Substitutions in an antibody Fv against a Thoeris anti-defense 2-like protein

The target is a Thoeris anti-defense 2-like domain-containing protein from Bacilli.

Target sequence: MNIREAIDIALPKGKAITRKEWQKEERMLWIIPTNTSACMILLSNREPVERKLLLGWQPTAEDLQADDWVTY

Starting Fv, numbered sequentially along each chain: VH: EVQLVESGGGLVQPGGSLRLSCAASGFTSDKYIDHWVRQAPGKGLEWVAYILPRFDIISYADSVKGRFTISADTSKNTAYLQMNSLRAEDTAVYYCARTSLLLLLGIKTEESPEEDYWGQGTLVTVSS VL: DIQMTQSPSSLSASVGDRVTITCRASQSIGNILAWYQQKPGKAPKLLIYSASTLYSGVPSRFSGSRSGTDFTLTISSLQPEDFATYYCQQFYNGLLTFGQGTKVEIK

This is the structural model for those sequences.
């Protein structure tokens, strides 16, 4: 699904979203969508401790155009 | 009802090891954080480590990095803290806690459960 | 890293007094701040999360507020059961830090 469809499912329930590509590349990344000042929250299990959870994730244009979004 | 039970505390020599367990029951959130917080006698709370089992995200306080390992067995609903190379300054009551991730992040949804629960603590004494 | 400076470190107040405890973050942490109460020999109990949201079952005399990087816990009318040590806790960027605590003593 596209990112909008994934957010529409995830946001009301506080679910995460991710790309299938991110999981295949061992770049274990997830996004928690919010309507708060935290914006979009990035979760990572492969980054250094100070980047494992980041507020204000900024997508690339490729991420916005991707069709491989799923809820998690 | 939610219940967290710590075990594994005790008296140990400097340089020794202990393994703490935190068995949870009744918690309903699927995205949660298990964390260990310690309190030395007469002192404040000090965060030690956390794990988010769903995302396999782990973090340690600088004071315990390389010596302590946090883990979880989700099939047993249990978190563990392996403590190696123990020092006198590690002497404390160790609390386990489980908090829903959305509560911790301050994210409110219609389906967001408010869950923050602590065990009663287990004493670890590191002494000759 | 984010430092949390909690003040005062202790205070004495009478039953019925308004008590204010402050926690200052060394940088912006948004609203990702909680307040805990701890009585001697007991585990901490959550009072406030998300800076100002009252946890279920907590008396309404407890409130939290934020102004920039300054966070305040207020007890509007201190009760005998409120003598305890209070801690702020932050979780900005996945780093979990407690303030040093404020001991509230009732005269």
């Amino acid at each position: 699904m596209n990112i909008r469809e994934a957010i529409d499912i995830a946001l009301p329930k506080g679910k995460a979203i991710t790309r299938k590509e991110w999981q295949k590349e061992e770049r274990m990344l997830w996004i928690i969508p919010t309507n708060t000042s935290a914006c979009m929250i990035l979760l990572s299990n492969r980054e250094p401790v100070e980047r494992k959870l980041l507020l204000g994730w900024q997508p690339t244009a490729e991420d916005l155009q991707a069709d491989d979004w799923v809820t998690y | 009802e939610v219940q967290l039970v710590e075990s594994g505390g005790g008296l140990v020599q400097p340089g020794g090891s202990l393994r703490l367990s935190c068995a949870a029951s009744g918690f309903t959130s699927d995205k949660y954080i298990d964390h260990w917080v310690r309190q030395a006698p007469g002192k404040g709370l000090e965060w030690v480590a956390y794990i988010l089992p769903r995302f396999d995200i782990i973090s340690y306080a600088d004071s315990v990095k390389g010596r302590f390992t946090i883990s979880a067995d989700t099939s047993k609903n249990t978190a563990y803290l392996q403590m190696n190379s123990l020092r006198a300054e590690d002497t404390a009551v160790y609390y386990c806690a489980r908090t829903s991730l959305l509560l911790l992040l301050g994210i409110k949804t219609e389906e967001s459960p408010e869950e923050d629960y602590w065990g009663q603590g287990t004493l670890v004494t590191v002494s000759s | 890293d984010i430092q949390m400076t909690q003040s005062p470190s202790s205070l004495s107040a009478s039953v019925g007094d308004r008590v204010t405890i402050t926690c200052r973050a060394s940088q912006s942490i948004g609203n990702i701040l909680a307040w805990y109460q701890q009585k001697p020999g007991k585990a901490p109990k959550l009072l406030i999360y998300s800076a100002s949201t009252l946890y279920s079952g907590v008396p309404s005399r407890f409130s939290g507020s934020r102004s920039g990087t300054d966070f305040t816990l207020t007890i509007s009318s201190l009760q005998p059961e409120d003598f305890a040590t209070y801690y702020c806790q932050q979780f900005y960027n996945g780093l979990l830090t407690f303030g040093q605590g404020t001991k509230v003593e009732i005269k």

All structures and binding effects described here are computed predictions, not measurements.

The first design changes heavy isoleucine 57 to tyrosine and light tyrosine 92 to phenylalanine. Heavy Ile57, in CDR-H2, lies against target Ser44, Asn45 and Lys52, while light Tyr92, in CDR-L3, rests on target Leu55. Computed binding goes down sharply, and the starting Fv remains the baseline. The complex cannot be modelled reliably, so contacts offer no explanation, though a ring may be too bulky at heavy 57.

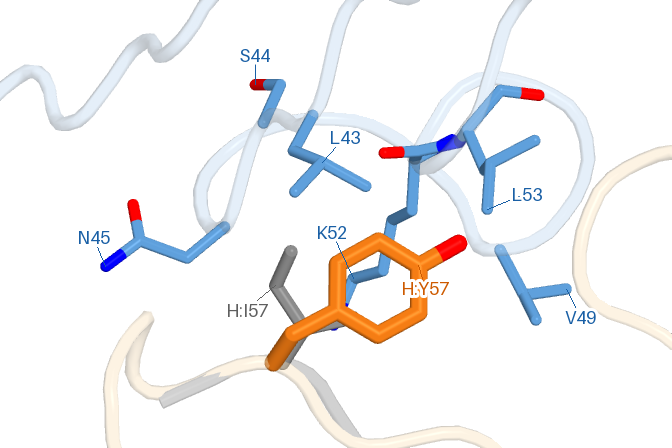
Heavy isoleucine 57 (gray) to tyrosine (orange), with target residues including Ser44, Asn45 and Lys52 in blue. In every panel, a dashed line is a polar contact in that particular model; the text counts only contacts that most of the models share.

The next design changes heavy serine 59 to tyrosine, light isoleucine 32 to valine and light tyrosine 92 to arginine. The serine grazes target Val49, and both light residues touch target Leu55. This combination underperforms in silico. Heavy Tyr59 reaches target Val49, but neither new light residue keeps a steady contact. Uncovering the hydrophobic target Leu55 probably costs more than the tyrosine adds.

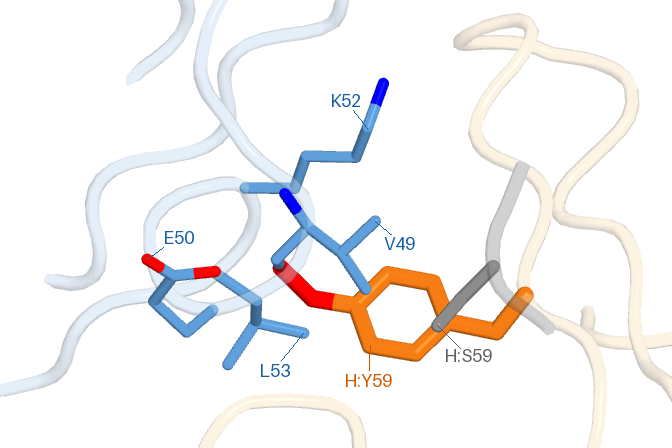
Heavy serine 59 to tyrosine, near target Val49 and Glu50.

Heavy isoleucine 57 to valine, heavy isoleucine 58 to leucine and light glycine 94 to proline come together. Heavy Ile57 spans target Ser44, Asn45 and Lys52, the heavy Ile58 backbone hydrogen-bonds to that lysine, and the glycine skims target Leu53. Predicted affinity decreases greatly. The valine retains only target Lys52, and heavy 54, 55 and 58 lose their backbone hydrogen bonds. New light-chain contacts with target Glu50 and Leu53 apparently cannot offset a loosened CDR-H2.

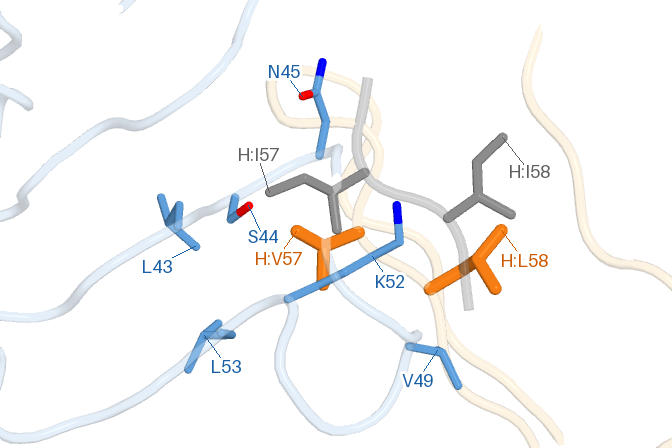
Heavy isoleucine 57 to valine and isoleucine 58 to leucine, with target Ser44, Asn45 and Lys52.

In CDR-H3, heavy threonine 109 to asparagine replaces a residue lying against target Pro12 and Lys13. Computed binding is about the same, and the baseline stays. The new amide hydrogen-bonds to the backbone of target Leu11 and Pro12. Polar groups must give up water to pair, which may make this an even trade.

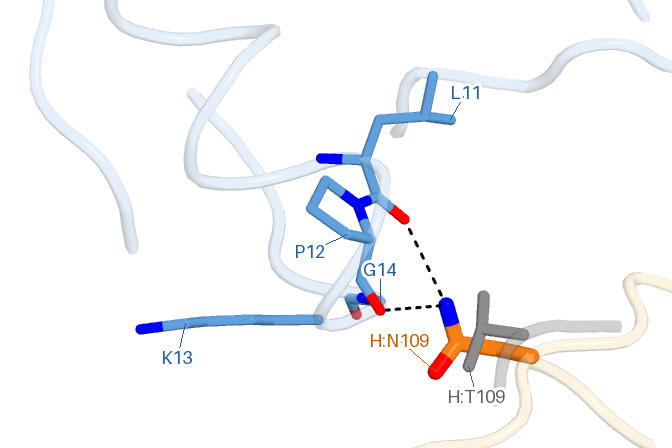
Heavy threonine 109 to asparagine, beside target Leu11, Pro12 and Lys13.

Heavy leucine 105 to tryptophan is paired with light glycine 30 to leucine. Heavy Leu105, in CDR-H3, only just reaches target Ile32, Ile41 and Leu53, and light Gly30, in CDR-L1, has no steady contact. Predicted affinity increases, and both substitutions enter the baseline. The tryptophan settles against those hydrophobic residues, light Leu30 meets target Ser37, and other CDR-H3 residues gain contacts with target Lys13, Ile32 and Thr36. Fuller burial of the nonpolar patch is a likely reason, although either substitution could contribute.

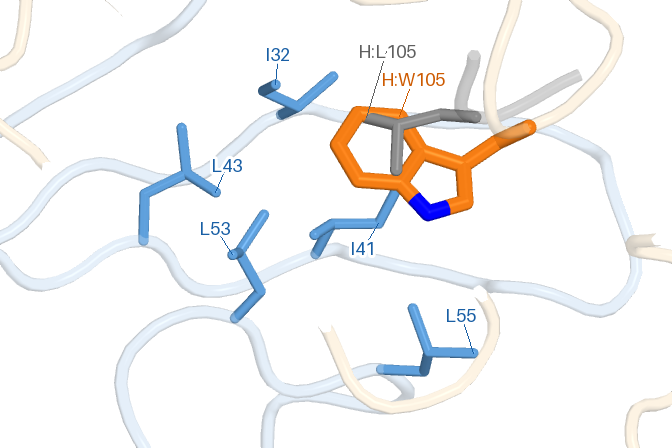
Heavy leucine 105 to tryptophan, facing target Ile32, Ile41 and Leu53.

A design within CDR-H2 changes heavy phenylalanine 55 to leucine, aspartate 56 to glutamate and isoleucine 58 to leucine. The phenylalanine nests among target Ala16, Trp30, Leu43 and Tyr72, while the other two brush target Asn45 and Lys52, respectively. Computed binding goes down steeply, and no dependable bound structure emerges. Removing a ring from a partly aromatic pocket is a plausible cause, but it is not tested alone.

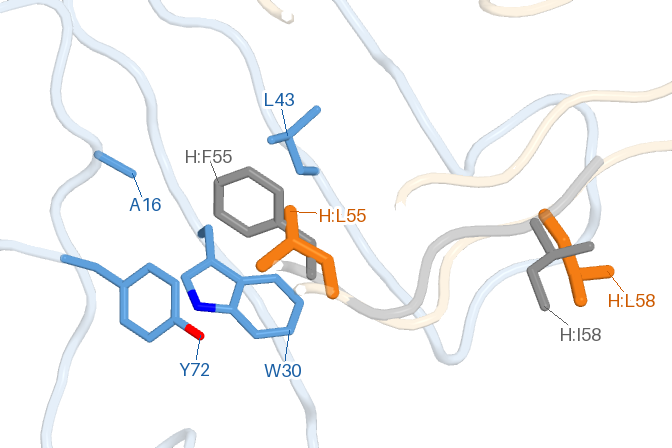
Heavy phenylalanine 55 to leucine and isoleucine 58 to leucine, with target Ala16, Trp30, Leu43 and Tyr72.

Next are heavy leucine 102 to phenylalanine, light glycine 94 to valine and light leucine 95 to alanine. Heavy Leu102 contacts target Gly14 and Ile32, and the light residues graze target Leu53 and Val49. The design underperforms in silico by a wide margin. The phenylalanine keeps the same partners, and light Val94 meets target Val49 as light Ala95 lets go. Heavy Ile107 loses target Thr36 and heavy Thr109 loses its hydrogen bond to target Lys13, suggesting that CDR-H3 sits less well.

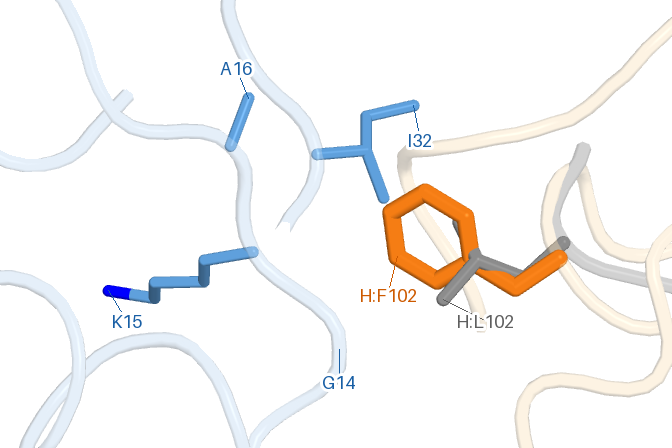
Heavy leucine 102 to phenylalanine, near target Gly14 and Ile32.

Another design changes heavy isoleucine 57 to serine, heavy threonine 109 to tyrosine and light tyrosine 92 to valine. In the baseline, the isoleucine covers target Leu43, Ser44, Asn45 and Lys52, the threonine bonds to the target Lys13 backbone, and light Tyr92 touches target Leu55. Predicted affinity decreases sharply. The serine trades its packing for a hydrogen bond to the target Ser44 backbone. The other new residues stay in contact, but CDR-H3 loses packing elsewhere. A small polar group probably replaces the isoleucine's bulk poorly.

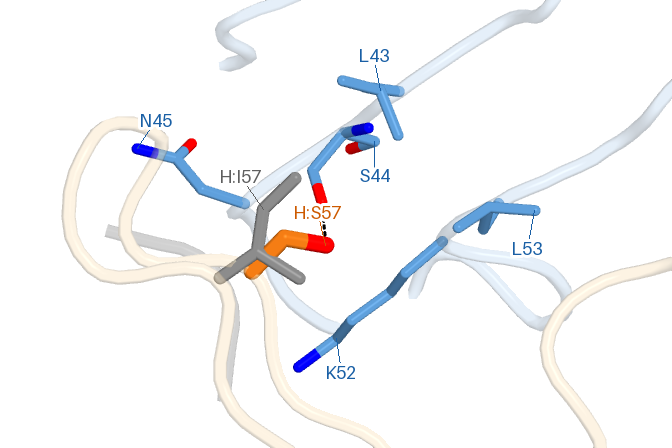
Heavy isoleucine 57 to serine, with target Leu43, Ser44, Asn45 and Lys52.

Heavy phenylalanine 55 to tryptophan, serine 59 to valine and leucine 102 to lysine follow. The phenylalanine fills the pocket at target Trp30, the serine skims target Val49, and the leucine lies on target Gly14 and Ile32. Computed binding goes down. The tryptophan stays in the pocket but loses the backbone hydrogen bond to target Asn45, the valine meets target Val49, and the lysine finds no steady partner. An oversized ring or a charge beside nonpolar surface could be responsible.

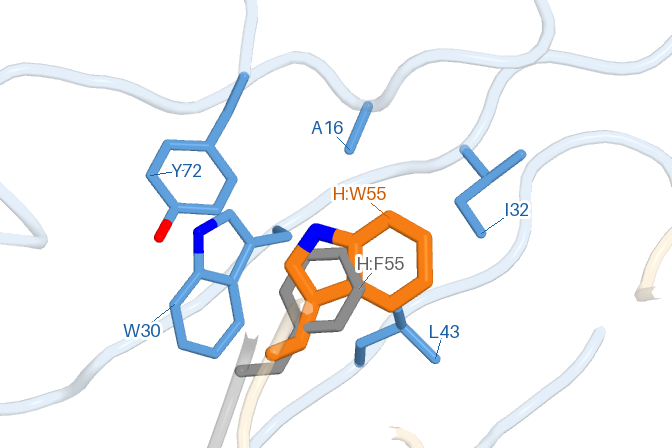
Heavy phenylalanine 55 to tryptophan, among target Ala16, Trp30, Ile32, Leu43 and Tyr72.

Light asparagine 31 to glutamine lengthens a CDR-L1 side chain that scarcely reaches target Ser37. Predicted affinity is essentially unchanged, so the asparagine stays. The glutamine hydrogen-bonds to that serine, but the bond may be worth little more than those both groups would make with water.

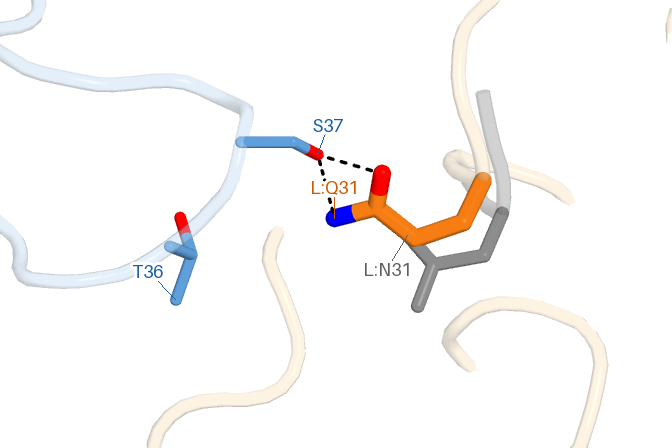
Light asparagine 31 to glutamine, beside target Thr36 and Ser37.

Heavy lysine 31 to methionine alters a CDR-H1 residue that lies against target Lys15, with their positive charges close together. The design outperforms the baseline in silico and replaces it. Methionine keeps the contact, and neighboring heavy Asp30 forms a salt bridge with target Lys15. This substitution stands alone and so earns the credit, most likely for removing repulsion while preserving packing.

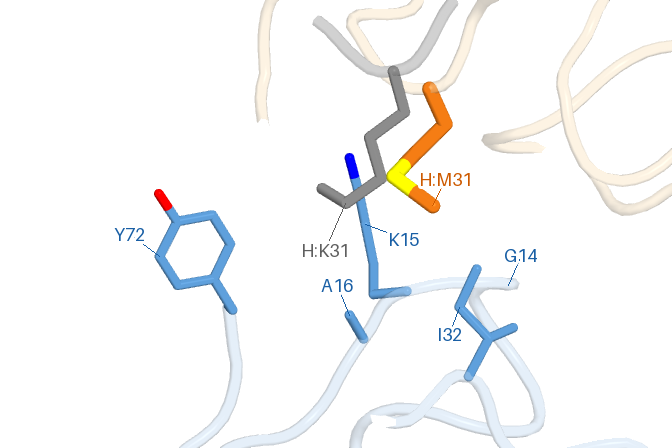
Heavy lysine 31 to methionine, near target Gly14, Lys15 and Ala16.

Heavy aspartate 34 to asparagine comes with light leucine 30 to isoleucine. The aspartate has no steady target contact, and the leucine now only brushes target Ser37 and Leu55. Computed binding holds level, and neither substitution is kept. Heavy Asn34 still has no steady partner, while light Ile30 fits more closely against target Ser37 without an evident net benefit.

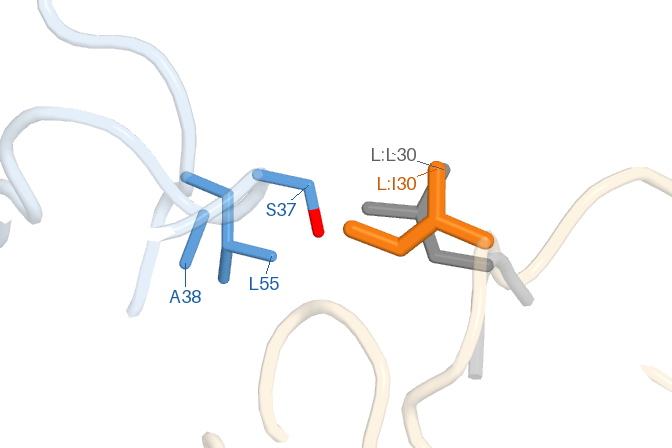
Light leucine 30 to isoleucine, with target Ser37, Ala38 and Leu55.

Light leucine 30 to isoleucine returns alongside heavy isoleucine 57 to leucine and heavy serine 59 to valine. Heavy Ile57 covers target Leu43, Ser44, Asn45 and Lys52, whereas the other two make only glancing contacts. Computed binding goes up, and all three join the baseline. Heavy Leu57 keeps the same partners, heavy Val59 engages target Val49, and light Ile30 meets target Ser37, though heavy Tyr50 loses target Leu53. Since the light substitution showed no benefit in its earlier pairing, a snugger CDR-H2 is the likelier explanation.

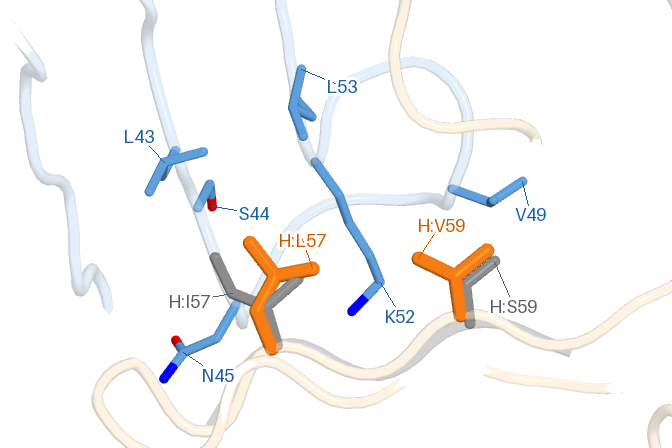
Heavy isoleucine 57 to leucine and serine 59 to valine, with target Leu43, Asn45, Val49 and Lys52.

Heavy methionine 31 to aspartate and phenylalanine 55 to tryptophan change the residue resting on target Lys15 and the ring in the target Trp30 pocket. Predicted affinity decreases. The aspartate forms a salt bridge with target Lys15, while the tryptophan keeps the backbone bond to target Asn45 but loses target Ala16. Both designs containing heavy Trp55 fall short, hinting at a poorer pocket fit, although losing the methionine's packing may also matter.

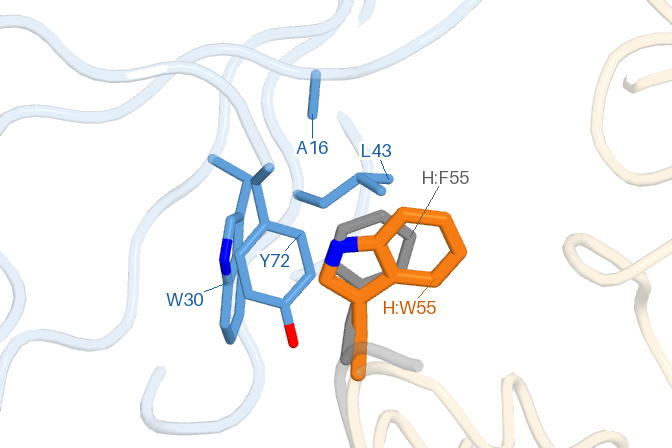
Heavy phenylalanine 55 to tryptophan, with target Ala16, Trp30, Leu43 and Tyr72.

Light asparagine 31 to isoleucine and glycine 94 to aspartate replace residues that graze target Ser37 and Leu53, respectively. The pair underperforms in silico. The isoleucine remains marginal, the aspartate hydrogen-bonds to the backbone of target Glu50, Arg51 and Lys52, and light Phe91 loses target Leu53. Burying a charge, or giving up glycine's backbone freedom, may outweigh the new bonds. The latter would also fit the proline and valine designs.

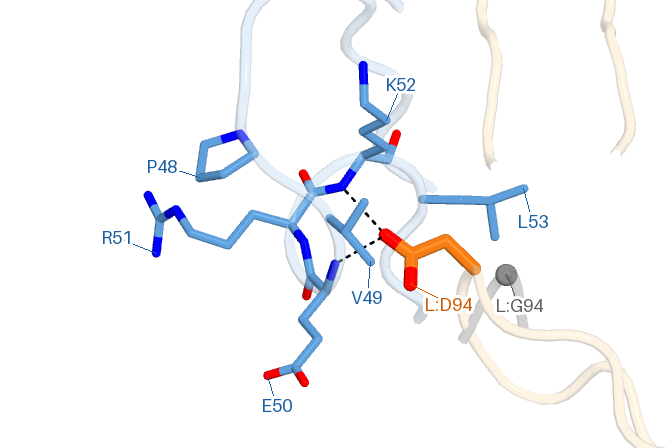
Light glycine 94 to aspartate, along target Glu50, Arg51, Lys52 and Leu53.

Heavy leucine 57 to valine is combined with light tyrosine 92 to phenylalanine. The leucine spans target Leu43, Ser44, Asn45 and Lys52, and the tyrosine leans on target Leu55. Computed binding goes down. The phenylalanine preserves its contact, but the valine no longer reaches target Leu43 or Ser44. As with the earlier valine here, the side chain seems too short.

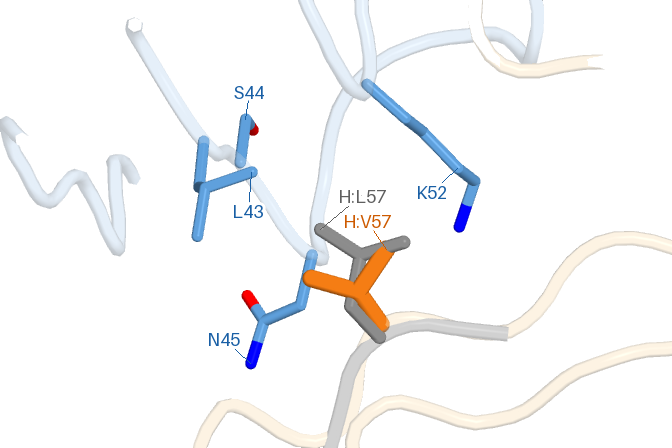
Heavy leucine 57 to valine, beside target Leu43, Ser44, Asn45 and Lys52.

Heavy tryptophan 105 to tyrosine swaps the ring that now covers target Ala38, Ile41, Leu53 and Leu55. The design performs about equally in silico, and tryptophan is retained. Tyrosine touches the same residues, suggesting that this patch accepts a broad aromatic face of either kind.

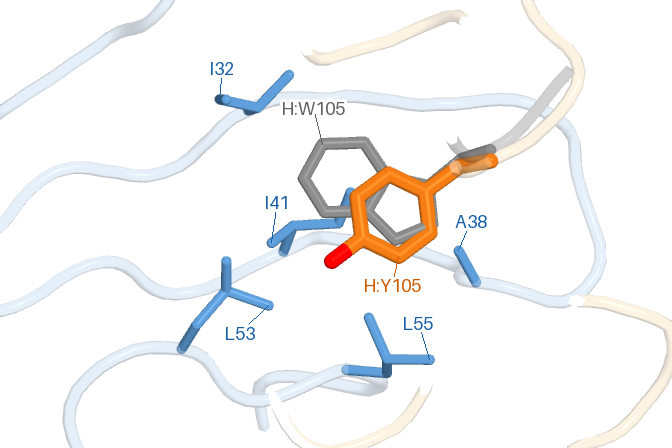
Heavy tryptophan 105 to tyrosine, facing target Ala38, Ile41, Leu53 and Leu55.

Light phenylalanine 91 to asparagine removes a CDR-L3 ring that contacts target Leu53. Predicted affinity hardly moves, and the baseline stands. The asparagine makes no steady contact, while heavy Trp105 picks up target Ile32. The light-chain ring may be dispensable because that tryptophan also covers target Leu53.

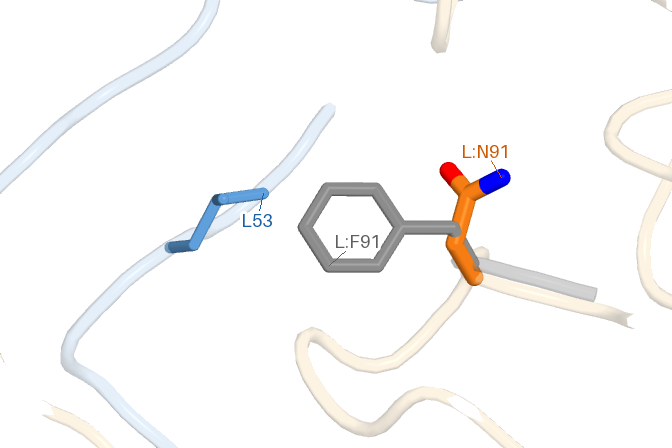
Light phenylalanine 91 to asparagine, near target Leu53.

The best design overall carries heavy Met31, Leu57, Val59 and Trp105 with light Ile30. It far outperforms the starting Fv in silico, and its interface is predicted with confidence.

Final sequence: VH: EVQLVESGGGLVQPGGSLRLSCAASGFTSDMYIDHWVRQAPGKGLEWVAYILPRFDLIVYADSVKGRFTISADTSKNTAYLQMNSLRAEDTAVYYCARTSLLLLWGIKTEESPEEDYWGQGTLVTVSS VL: DIQMTQSPSSLSASVGDRVTITCRASQSIINILAWYQQKPGKAPKLLIYSASTLYSGVPSRFSGSRSGTDFTLTISSLQPEDFATYYCQQFYNGLLTFGQGTKVEIK

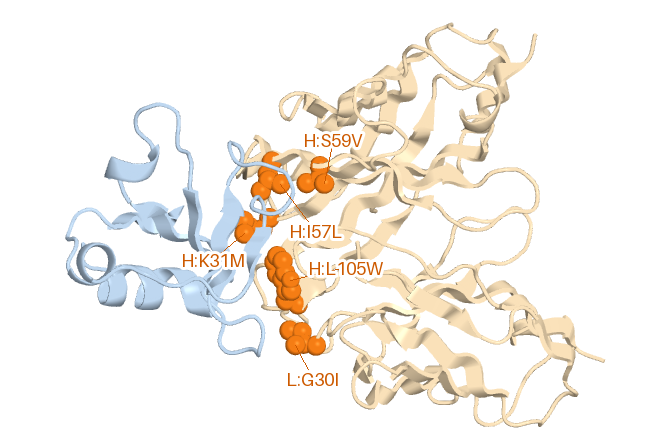
The final complex, with the target pale blue, the binder pale orange and side chains that differ from the start as orange spheres.

The predictions favor an interface carried mainly by well-fitted hydrophobic side chains on the heavy chain. They favor phenylalanine at heavy 55 in the pocket of target Ala16, Trp30, Leu43 and Tyr72, leucine at heavy 57 reaching target Leu43 and Ser44, and tryptophan or tyrosine at heavy 105 over target Ile41 and Leu53. Heavy Val59 and Leu102, with light Ile30 and Tyr92, supply the surrounding contacts. Beside target Lys15, the preferred arrangement is neutral methionine at heavy 31, with heavy Asp30 providing the opposite charge.

The predictions argue against a positive charge at heavy 31. Less certainly, because these substitutions come in groups, they also disfavor short or aromatic residues at heavy 57 and the replacements tried for heavy Phe55, Ile58 and Leu102 and for light Tyr92 and Gly94. Added hydrogen bonds alone bring no clear computed gain, so covering nonpolar surface and relieving charge repulsion look like the more promising routes.